Target, a 2-iminobutanoate/2-iminopropanoate deaminase from the Terrabacteria group: MKKLLKSSKAPKAIGPYSPAIEVEGFKKIIFLSGQIPLDPETGEMVGVDIKEQAKRVLLNIQALLEEINLSLENVVKNTVFLTNLQDFSDFNEVYKEFFKEIYPARTTIEVKGLPRGSLIEIESIAVEF

Starting binder, an antibody Fv: VH: QVQLQQSDAELVKPGASVKISCKASGYTFTDYFYHWVKQKPEQGLEWIGYIDPEFGRTKYNEKFKGKATLTADKSSSTAYMQLNSLTSEDSAVYFCKMSASKYWGQGTTLTVSS VL: DIVMTQSQKFMSTSLGNRVSVTCKASQNINEGLAWFQQKPGQSPKTLIYSADTRVSGVPDRFTGSGSGTDFTLTINNVQSEDLAEYFCQQRYTYPVTFGGGTKLEIK

Predicted complex (target, then binder):
Amino acid sequence: MKKLLKSSKAPKAIGPYSPAIEVEGFKKIIFLSGQIPLDPETGEMVGVDIKEQAKRVLLNIQALLEEINLSLENVVKNTVFLTNLQDFSDFNEVYKEFFKEIYPARTTIEVKGLPRGSLIEIESIAVEF
Amino acid sequence: QVQLQQSDAELVKPGASVKISCKASGYTFTDYFYHWVKQKPEQGLEWIGYIDPEFGRTKYNEKFKGKATLTADKSSSTAYMQLNSLTSEDSAVYFCKMSASKYWGQGTTLTVSS
Amino acid sequence: DIVMTQSQKFMSTSLGNRVSVTCKASQNINEGLAWFQQKPGQSPKTLIYSADTRVSGVPDRFTGSGSGTDFTLTINNVQSEDLAEYFCQQRYTYPVTFGGGTKLEIK
């Protein structure tokens, strides 16, 4: 069971993430490699701006989970790497369209660079119950 | 196979509007952004804008704001571009392009003539 | 907007020769450059993206090079089917912009 964990003695969430996710009674844990916005057929970078690239990354994560009859609802943790934190607001707009409450726990950081010159990479952990 | 099929050539009068269609097949329509490109003879290519058909989000080249309106219909897997207040400067070939680099529509020739 | 300049509008060569098409950006675009081939009456076809990465199915004789502001498409061992116009496009920032094109003629 995936449960939101929060405390009055810790900051409340101010975006589409949970302060913590508690997991009990599960069958599998799935560790996904970090996804960058490559087209699965051609291997080409999809998109110029963060909104295009974030959508492709999230679709790649979704496709991997669908291979085992899971969905993005099974994701419990996302680690988000951006090359420019000025993209954070636009990234969040796309992210909110793919995830719903109860949101995964999330870390977002700025890095100097990502593979293939991508603007974004997301590493996910999912759970089958 | 992935295919982008555009609507037929149009001959229209100045001041009119036209709506060009781009029907996607062989792939999940909402997984990609659809871009529109204008090509005039001897003047090359210009990017008009894109649409995300999943959510209807658009981005426009400032040059084409007010001239072009991008829409999409998920049920028919079709992207649309409407061009308003047509002048002879709008006569061109218009391409739709899926955000993946190799999939272009065949082009739609627009002729604006009085 | 980023201006992409292809200073050579026309180039003429013979079968088997090597030709280079150049493209200059008005500011740094890193490796955010694509090359397109367009034959008369056809839609453009992408040859190279990210400055030097060949699209699947494009012959090895097409190579891209450069970064920053100066880019080159090199066609080795030119074949008759290479008769086309070649465009560069920056994909670094919106609005994405194209070069004016270079028409390759084969003598």

Numbering is sequential along each chain. All structures here were computed rather than measured, so every effect on binding is a prediction.

The site was highly charged. The starting antibody met a helical face of the target, including Glu52, Lys55, Leu59 and Glu97, and an acidic loop bearing Asp39, Glu41, Glu44 and Asp49. This design was the first running best.

## Step 1: Heavy-chain 52 and 101

Changing heavy-chain Asp52 to Leu and Ser101 to Thr gave far worse predicted binding than the running best. The variant could not be placed reliably. Leucine could not keep the aspartate's salt bridge to target Lys55, and threonine may have crowded the serine's hydrogen bonds to target Glu44.

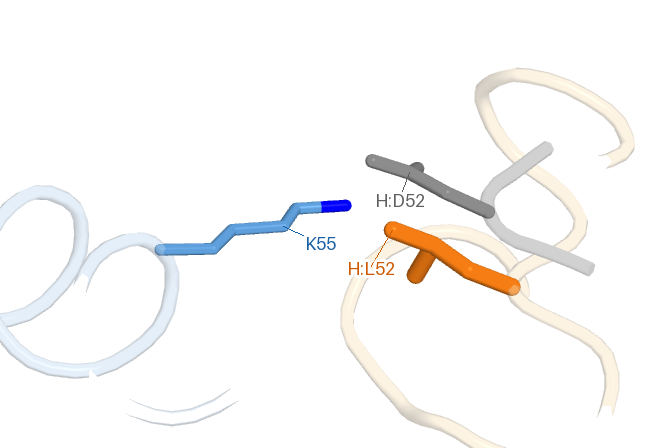
Heavy-chain Asp52 to Leu beside target Lys55, with the old side chain gray, the new one orange and target residues blue. Throughout, dashed lines are the polar contacts of just the one model drawn; the text counts only contacts that most of the models share.

## Step 2: Heavy-chain 103, light-chain 94

The model indicated that heavy-chain Tyr103 to His with light-chain Tyr94 to Phe greatly weakened the interface. No dependable complex emerged. The tyrosines had hydrogen-bonded to target Glu41 and Glu52, respectively. Histidine's shorter reach or phenylalanine's missing hydroxyl could explain the loss.

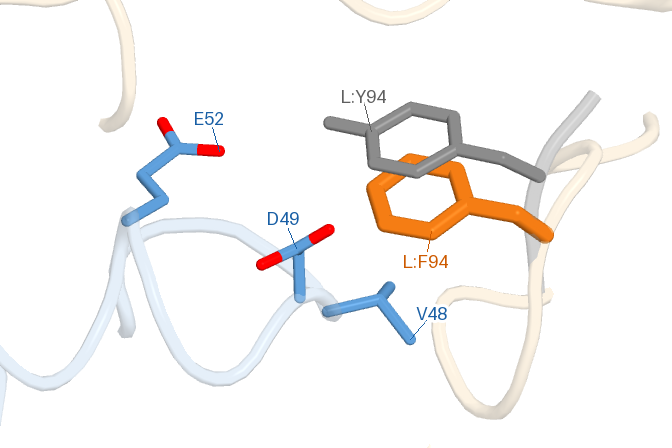
Light-chain Tyr94 to Phe, with target Val48, Asp49 and Glu52.

## Step 3: Heavy-chain 31 and 32

Heavy-chain Asp31 to Tyr with Tyr32 to Ala appeared to boost predicted binding. The new tyrosine kept the contact with target Leu59 and added a hydrogen bond to target Gln62. Alanine gave up a hydrogen bond to target Asp39 and only grazed target Lys55. An aromatic ring probably suited the leucine better than a carboxylate had. Both changes entered the running best.

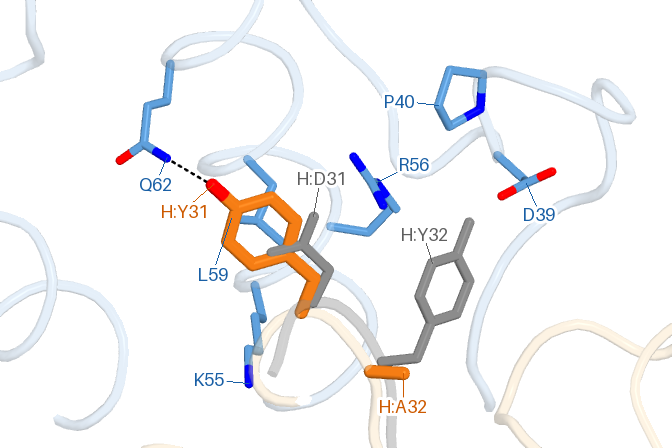
Heavy-chain Asp31 to Tyr and Tyr32 to Ala, with target Asp39, Lys55, Leu59 and Gln62.

## Step 4: Heavy-chain 99, light-chain 92

For heavy-chain Ser99 to Glu with light-chain Tyr92 to Leu, computed binding was lower. Serine had hydrogen-bonded to target Glu52, whereas glutamate lay against target Val46, bringing negative charge to an acidic region. Light-chain 92 merely brushed target Val48 in either form, making the lost hydrogen bond the likelier cause.

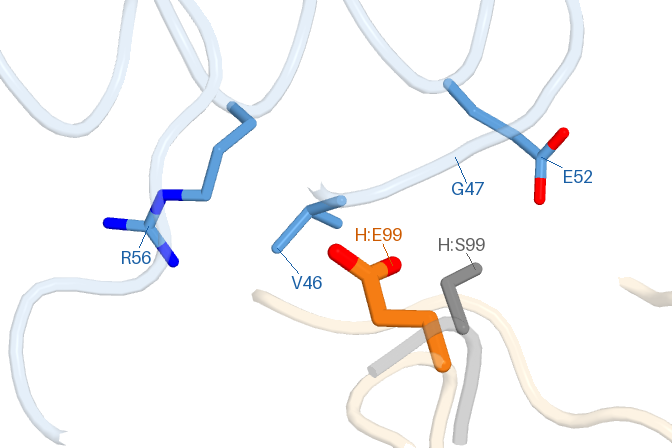
Heavy-chain Ser99 to Glu, with target Val46 and Glu52.

## Step 5: Heavy-chain 102, light-chain 94

Introducing heavy-chain Lys102 to Tyr and light-chain Tyr94 to His lowered predicted affinity. The new tyrosine reached target Thr42 but removed a positive charge near target Glu41. Histidine still touched target Val48 and Asp49 and hydrogen-bonded to target Glu52, but no longer lay against that glutamate, perhaps because its ring was smaller.

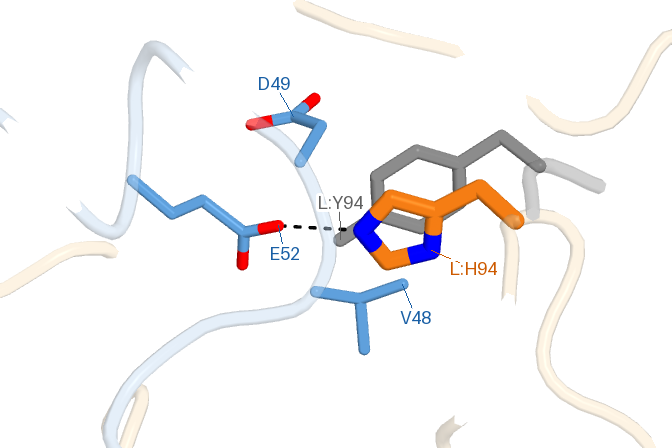
Light-chain Tyr94 to His, with target Val48, Asp49 and Glu52.

## Step 6: Heavy-chain 99, light-chain 94

The modeled effect of heavy-chain Ser99 to Asp with light-chain Tyr94 to Arg was a large reduction in binding. The antibody's position became uncertain. Both original residues had hydrogen-bonded to target Glu52. Aspartate would likely repel it, while arginine, despite its complementary charge, may have fitted poorly in the ring's place.

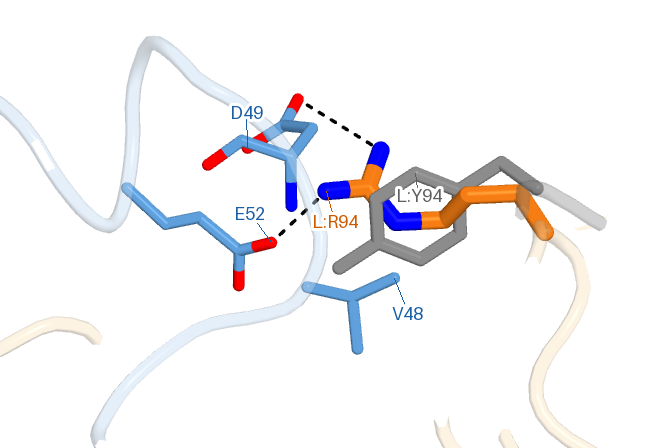
Light-chain Tyr94 to Arg, with target Val48, Asp49 and Glu52.

## Step 7: Heavy-chain 52, light-chain 92

With heavy-chain Asp52 to Trp and light-chain Tyr92 to Met, the variant was predicted to perform far worse than the running best. No trustworthy arrangement was found. The light-chain position had been peripheral, so suspicion again fell on losing the salt bridge to target Lys55.

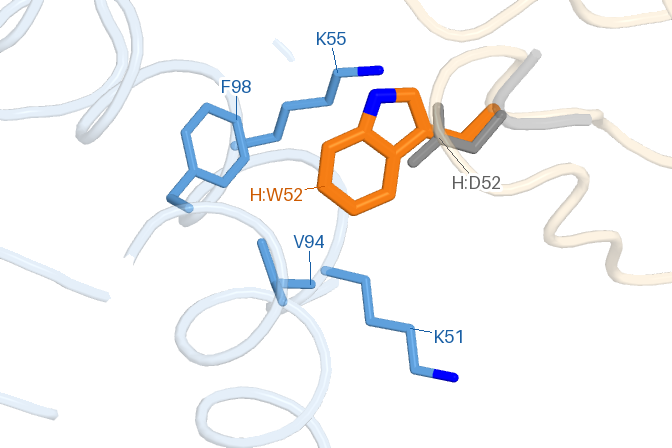
Heavy-chain Asp52 to Trp, laid onto the earlier design's pose, with target Lys51, Lys55, Val94 and Phe98.

## Step 8: Heavy-chain 35, light-chain 93

According to the model, heavy-chain His35 to Arg with light-chain Thr93 to Ile severely weakened the interface. The complex was left unresolved. Threonine had only skimmed target Val48, but histidine had hydrogen-bonded to target Glu52, where arginine may have been too long to fit.

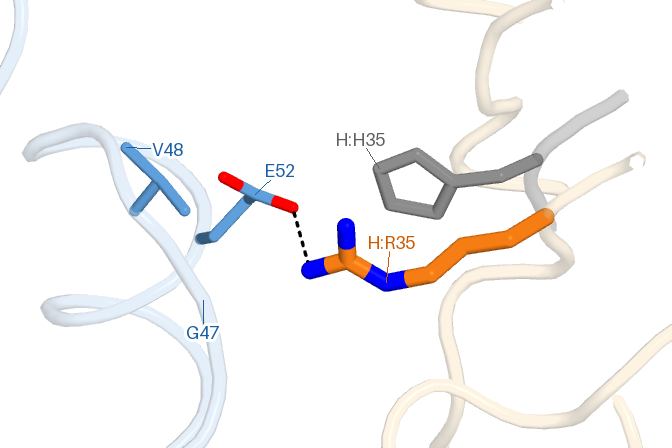
Heavy-chain His35 to Arg, with target Gly47, Val48 and Glu52.

## Step 9: Heavy-chain 32 and 103

Heavy-chain Ala32 to Met with Tyr103 to Asp appeared to compromise predicted binding severely. No reliable binding mode remained. Aspartate replaced a hydrogen-bond donor to target Glu41 with a like charge, a plausible cause. Methionine added bulk where alanine had made little contact, with unknown effect.

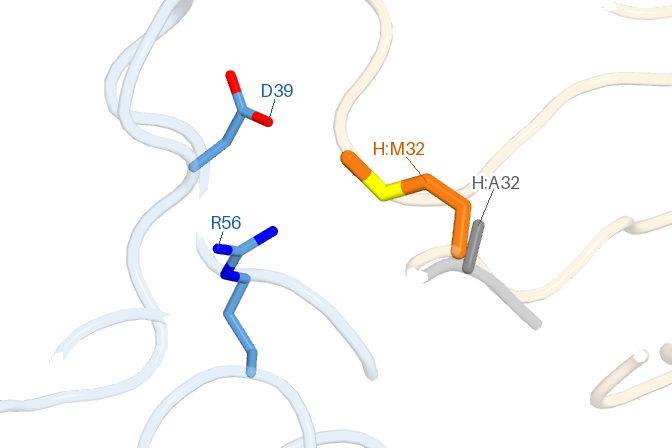
Heavy-chain Ala32 to Met, with target Asp39 and Arg56.

## Step 10: Heavy-chain 32 and 55

For heavy-chain Ala32 to Arg with Phe55 to Arg, expected binding was much lower. The model could not settle on a complex. Phenylalanine had rested against target Glu97, seemingly a good partner for arginine, so the earlier contacts did not explain this result.

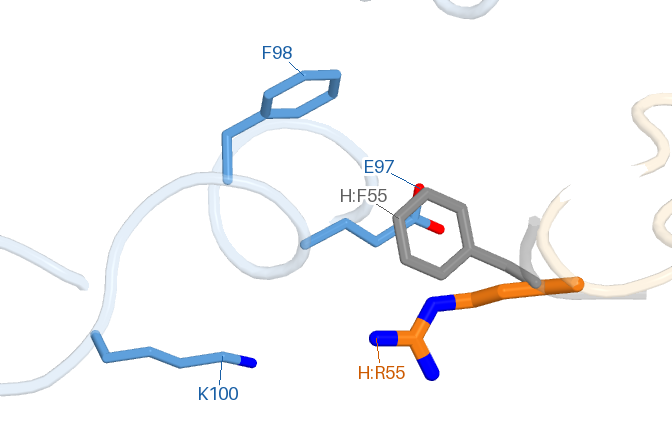
Heavy-chain Phe55 to Arg, with target Glu97, Phe98 and Lys100.

## Step 11: Heavy-chain 33 and 103

Introducing heavy-chain Phe33 to Tyr and Tyr103 to Trp sharply lowered predicted affinity. The binding geometry became unclear. Phenylalanine had nestled against target Lys51, Glu52 and Lys55, perhaps leaving no room for a hydroxyl. Tryptophan may also have been unable to reproduce the hydrogen bond to target Glu41.

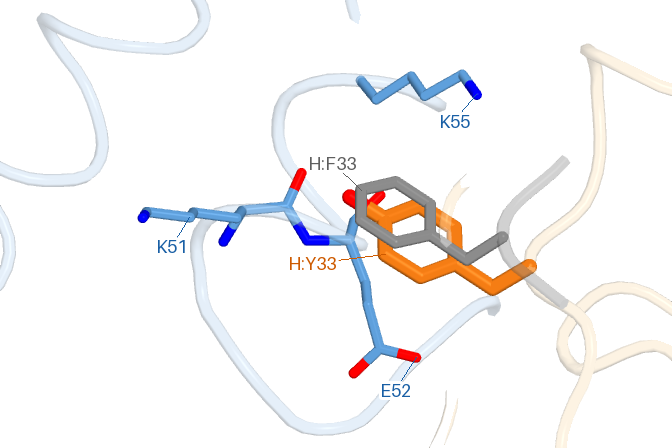
Heavy-chain Phe33 to Tyr, with target Lys51, Glu52 and Lys55.

## Step 12: Heavy-chain 55, light-chain 49

The computed effect of heavy-chain Phe55 to Asn with light-chain Tyr49 to Trp was a large improvement in binding. Asparagine turned a simple contact with target Glu97 into a hydrogen bond. At the light-chain framework position, tyrosine had touched target Glu44, while tryptophan's broader ring also covered target Leu38, Gly43, Met45 and Arg116. Heavy-chain Lys102 gained contact with target Thr42. Either change could have driven the gain, and both joined the running best.

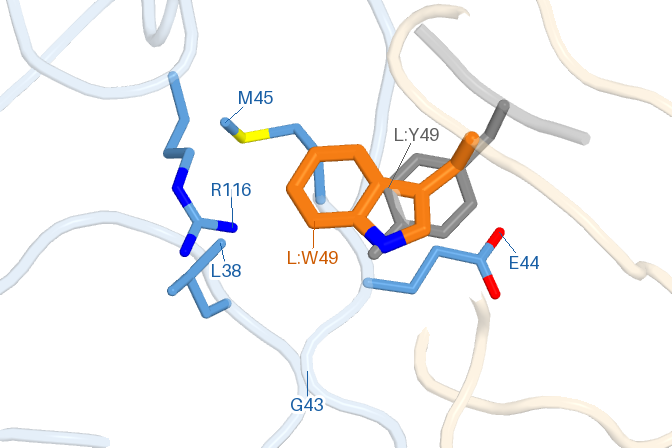
Light-chain Tyr49 to Trp, with target Leu38, Gly43, Glu44, Met45 and Arg116.

## Step 13: Heavy-chain 101, light-chain 49

The variant with heavy-chain Ser101 to Arg and light-chain Trp49 to Phe performed worse than the running best in the prediction. Where serine had lacked a steady contact, arginine formed salt bridges to target Asp39 and Glu41 but approached the like-charged target Arg56. Phenylalanine retained only target Gly43 and Glu44, and heavy-chain Lys102 left target Thr42. Reduced coverage and repulsion may have outweighed the new bridges.

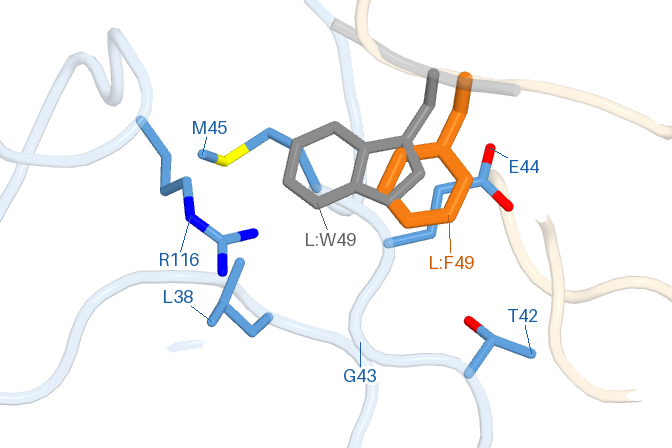
Light-chain Trp49 to Phe, with target Leu38, Gly43, Glu44, Met45 and Arg116.

## Step 14: Heavy-chain 35, light-chain 91

In the model, heavy-chain His35 to Asn with light-chain Arg91 to Asp greatly weakened the interface. No convincing complex formed. The charge reversal replaced a salt bridge to target Glu44 with likely repulsion, and asparagine may have missed histidine's hydrogen bond to target Glu52.

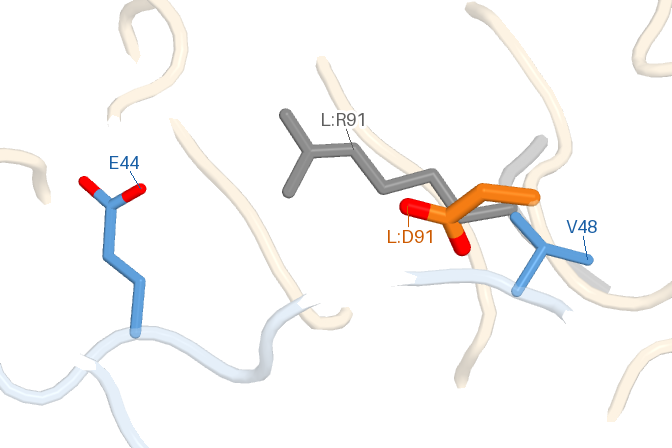
Light-chain Arg91 to Asp, with target Glu44 and Val48.

## Step 15: Heavy-chain 50, light-chain 94

Heavy-chain Tyr50 to Ile with light-chain Tyr94 to Phe appeared to cut predicted binding drastically. The antibody had no well-defined placement. Both tyrosines had lain against target Asp49 and Glu52, the heavy-chain one hydrogen-bonding to the aspartate and the light-chain one to the glutamate. Removing both hydroxyls probably left these carboxylates short of partners.

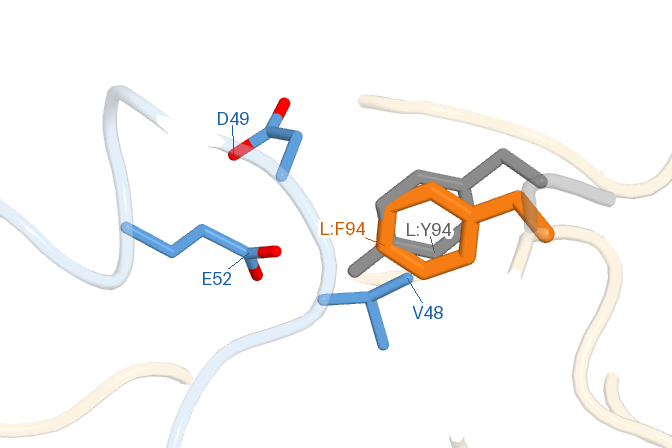
Light-chain Tyr94 to Phe, with target Val48, Asp49 and Glu52.

## Step 16: Light-chain 32 and 53

For light-chain Gly32 to Lys with Thr53 to Asp, predicted binding was higher. Glycine had made no lasting contact, whereas lysine hydrogen-bonded to the backbone of target Gly117. Threonine had grazed target Arg116, and aspartate formed a salt bridge with it. The pair probably helped by extending the interface at its edge, and both were carried forward.

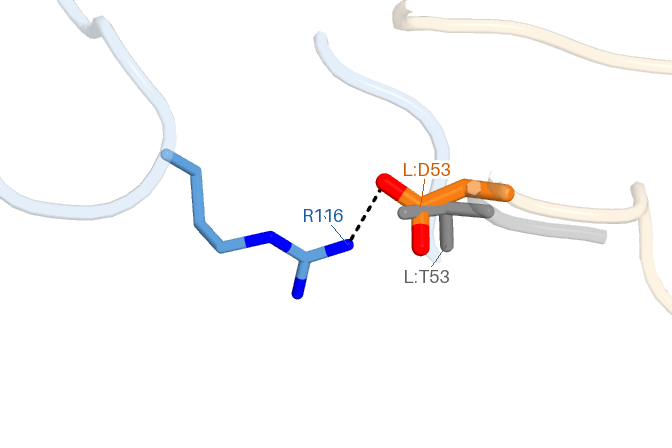
Light-chain Thr53 to Asp, with target Arg116.

## Step 17: Heavy-chain 99 and 103

Introducing heavy-chain Ser99 to Thr and Tyr103 to Phe lowered modeled affinity. Threonine pressed against target Val46 and Glu52 but lost serine's hydrogen bond to the latter, and phenylalanine no longer held target Glu41. Both changes were conservative, yet each gave up a hydrogen bond, the likely cost.

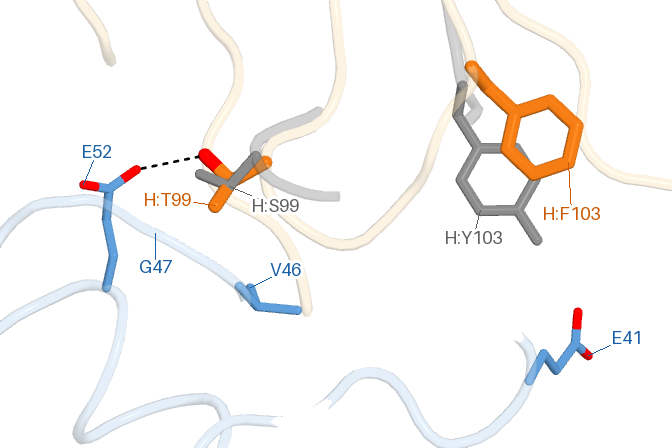
Heavy-chain Ser99 to Thr and Tyr103 to Phe, with target Glu41, Val46 and Glu52.

## The resulting design

The overall best came from step 16. It carried heavy-chain Tyr31, Ala32 and Asn55 with light-chain Lys32, Trp49 and Asp53. Its interface was modeled with confidence, and its predicted binding far exceeded that of the start.

Final binder: VH: QVQLQQSDAELVKPGASVKISCKASGYTFTYAFYHWVKQKPEQGLEWIGYIDPENGRTKYNEKFKGKATLTADKSSSTAYMQLNSLTSEDSAVYFCKMSASKYWGQGTTLTVSS VL: DIVMTQSQKFMSTSLGNRVSVTCKASQNINEKLAWFQQKPGQSPKTLIWSADDRVSGVPDRFTGSGSGTDFTLTINNVQSEDLAEYFCQQRYTYPVTFGGGTKLEIK

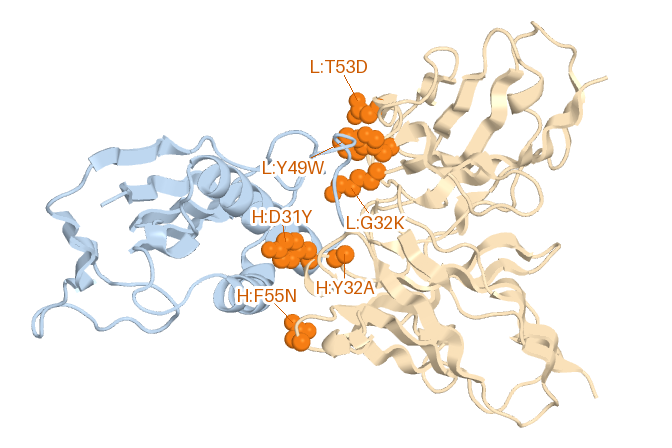
The whole final complex, with the target pale blue, the binder pale orange and side chains that differ from the start as orange spheres.

## What the target wants

The predictions favored well-fitted hydrogen-bond donors around target Glu52: heavy-chain His35 and Ser99 and light-chain Tyr94, with heavy-chain Phe33 alongside. The other acids also suited donors or positive charges. Heavy-chain Tyr50 met target Asp49, heavy-chain Tyr103 met target Glu41, heavy-chain Asn55 met target Glu97, and light-chain Arg91 met target Glu44. Aspartates belonged opposite basic residues, at heavy-chain 52 for target Lys55 and light-chain 53 for target Arg116.

At the edges, the models favored tyrosine at heavy-chain 31 beside a small residue at 32, a broad aromatic at light-chain 49, and lysine at light-chain 32. They argued against removing bonding hydroxyls, placing acids opposite the target's acids, crowding target Glu52, or assuming that arginine would help near any carboxylate. Because changes always came in pairs, each single-position preference remained an inference.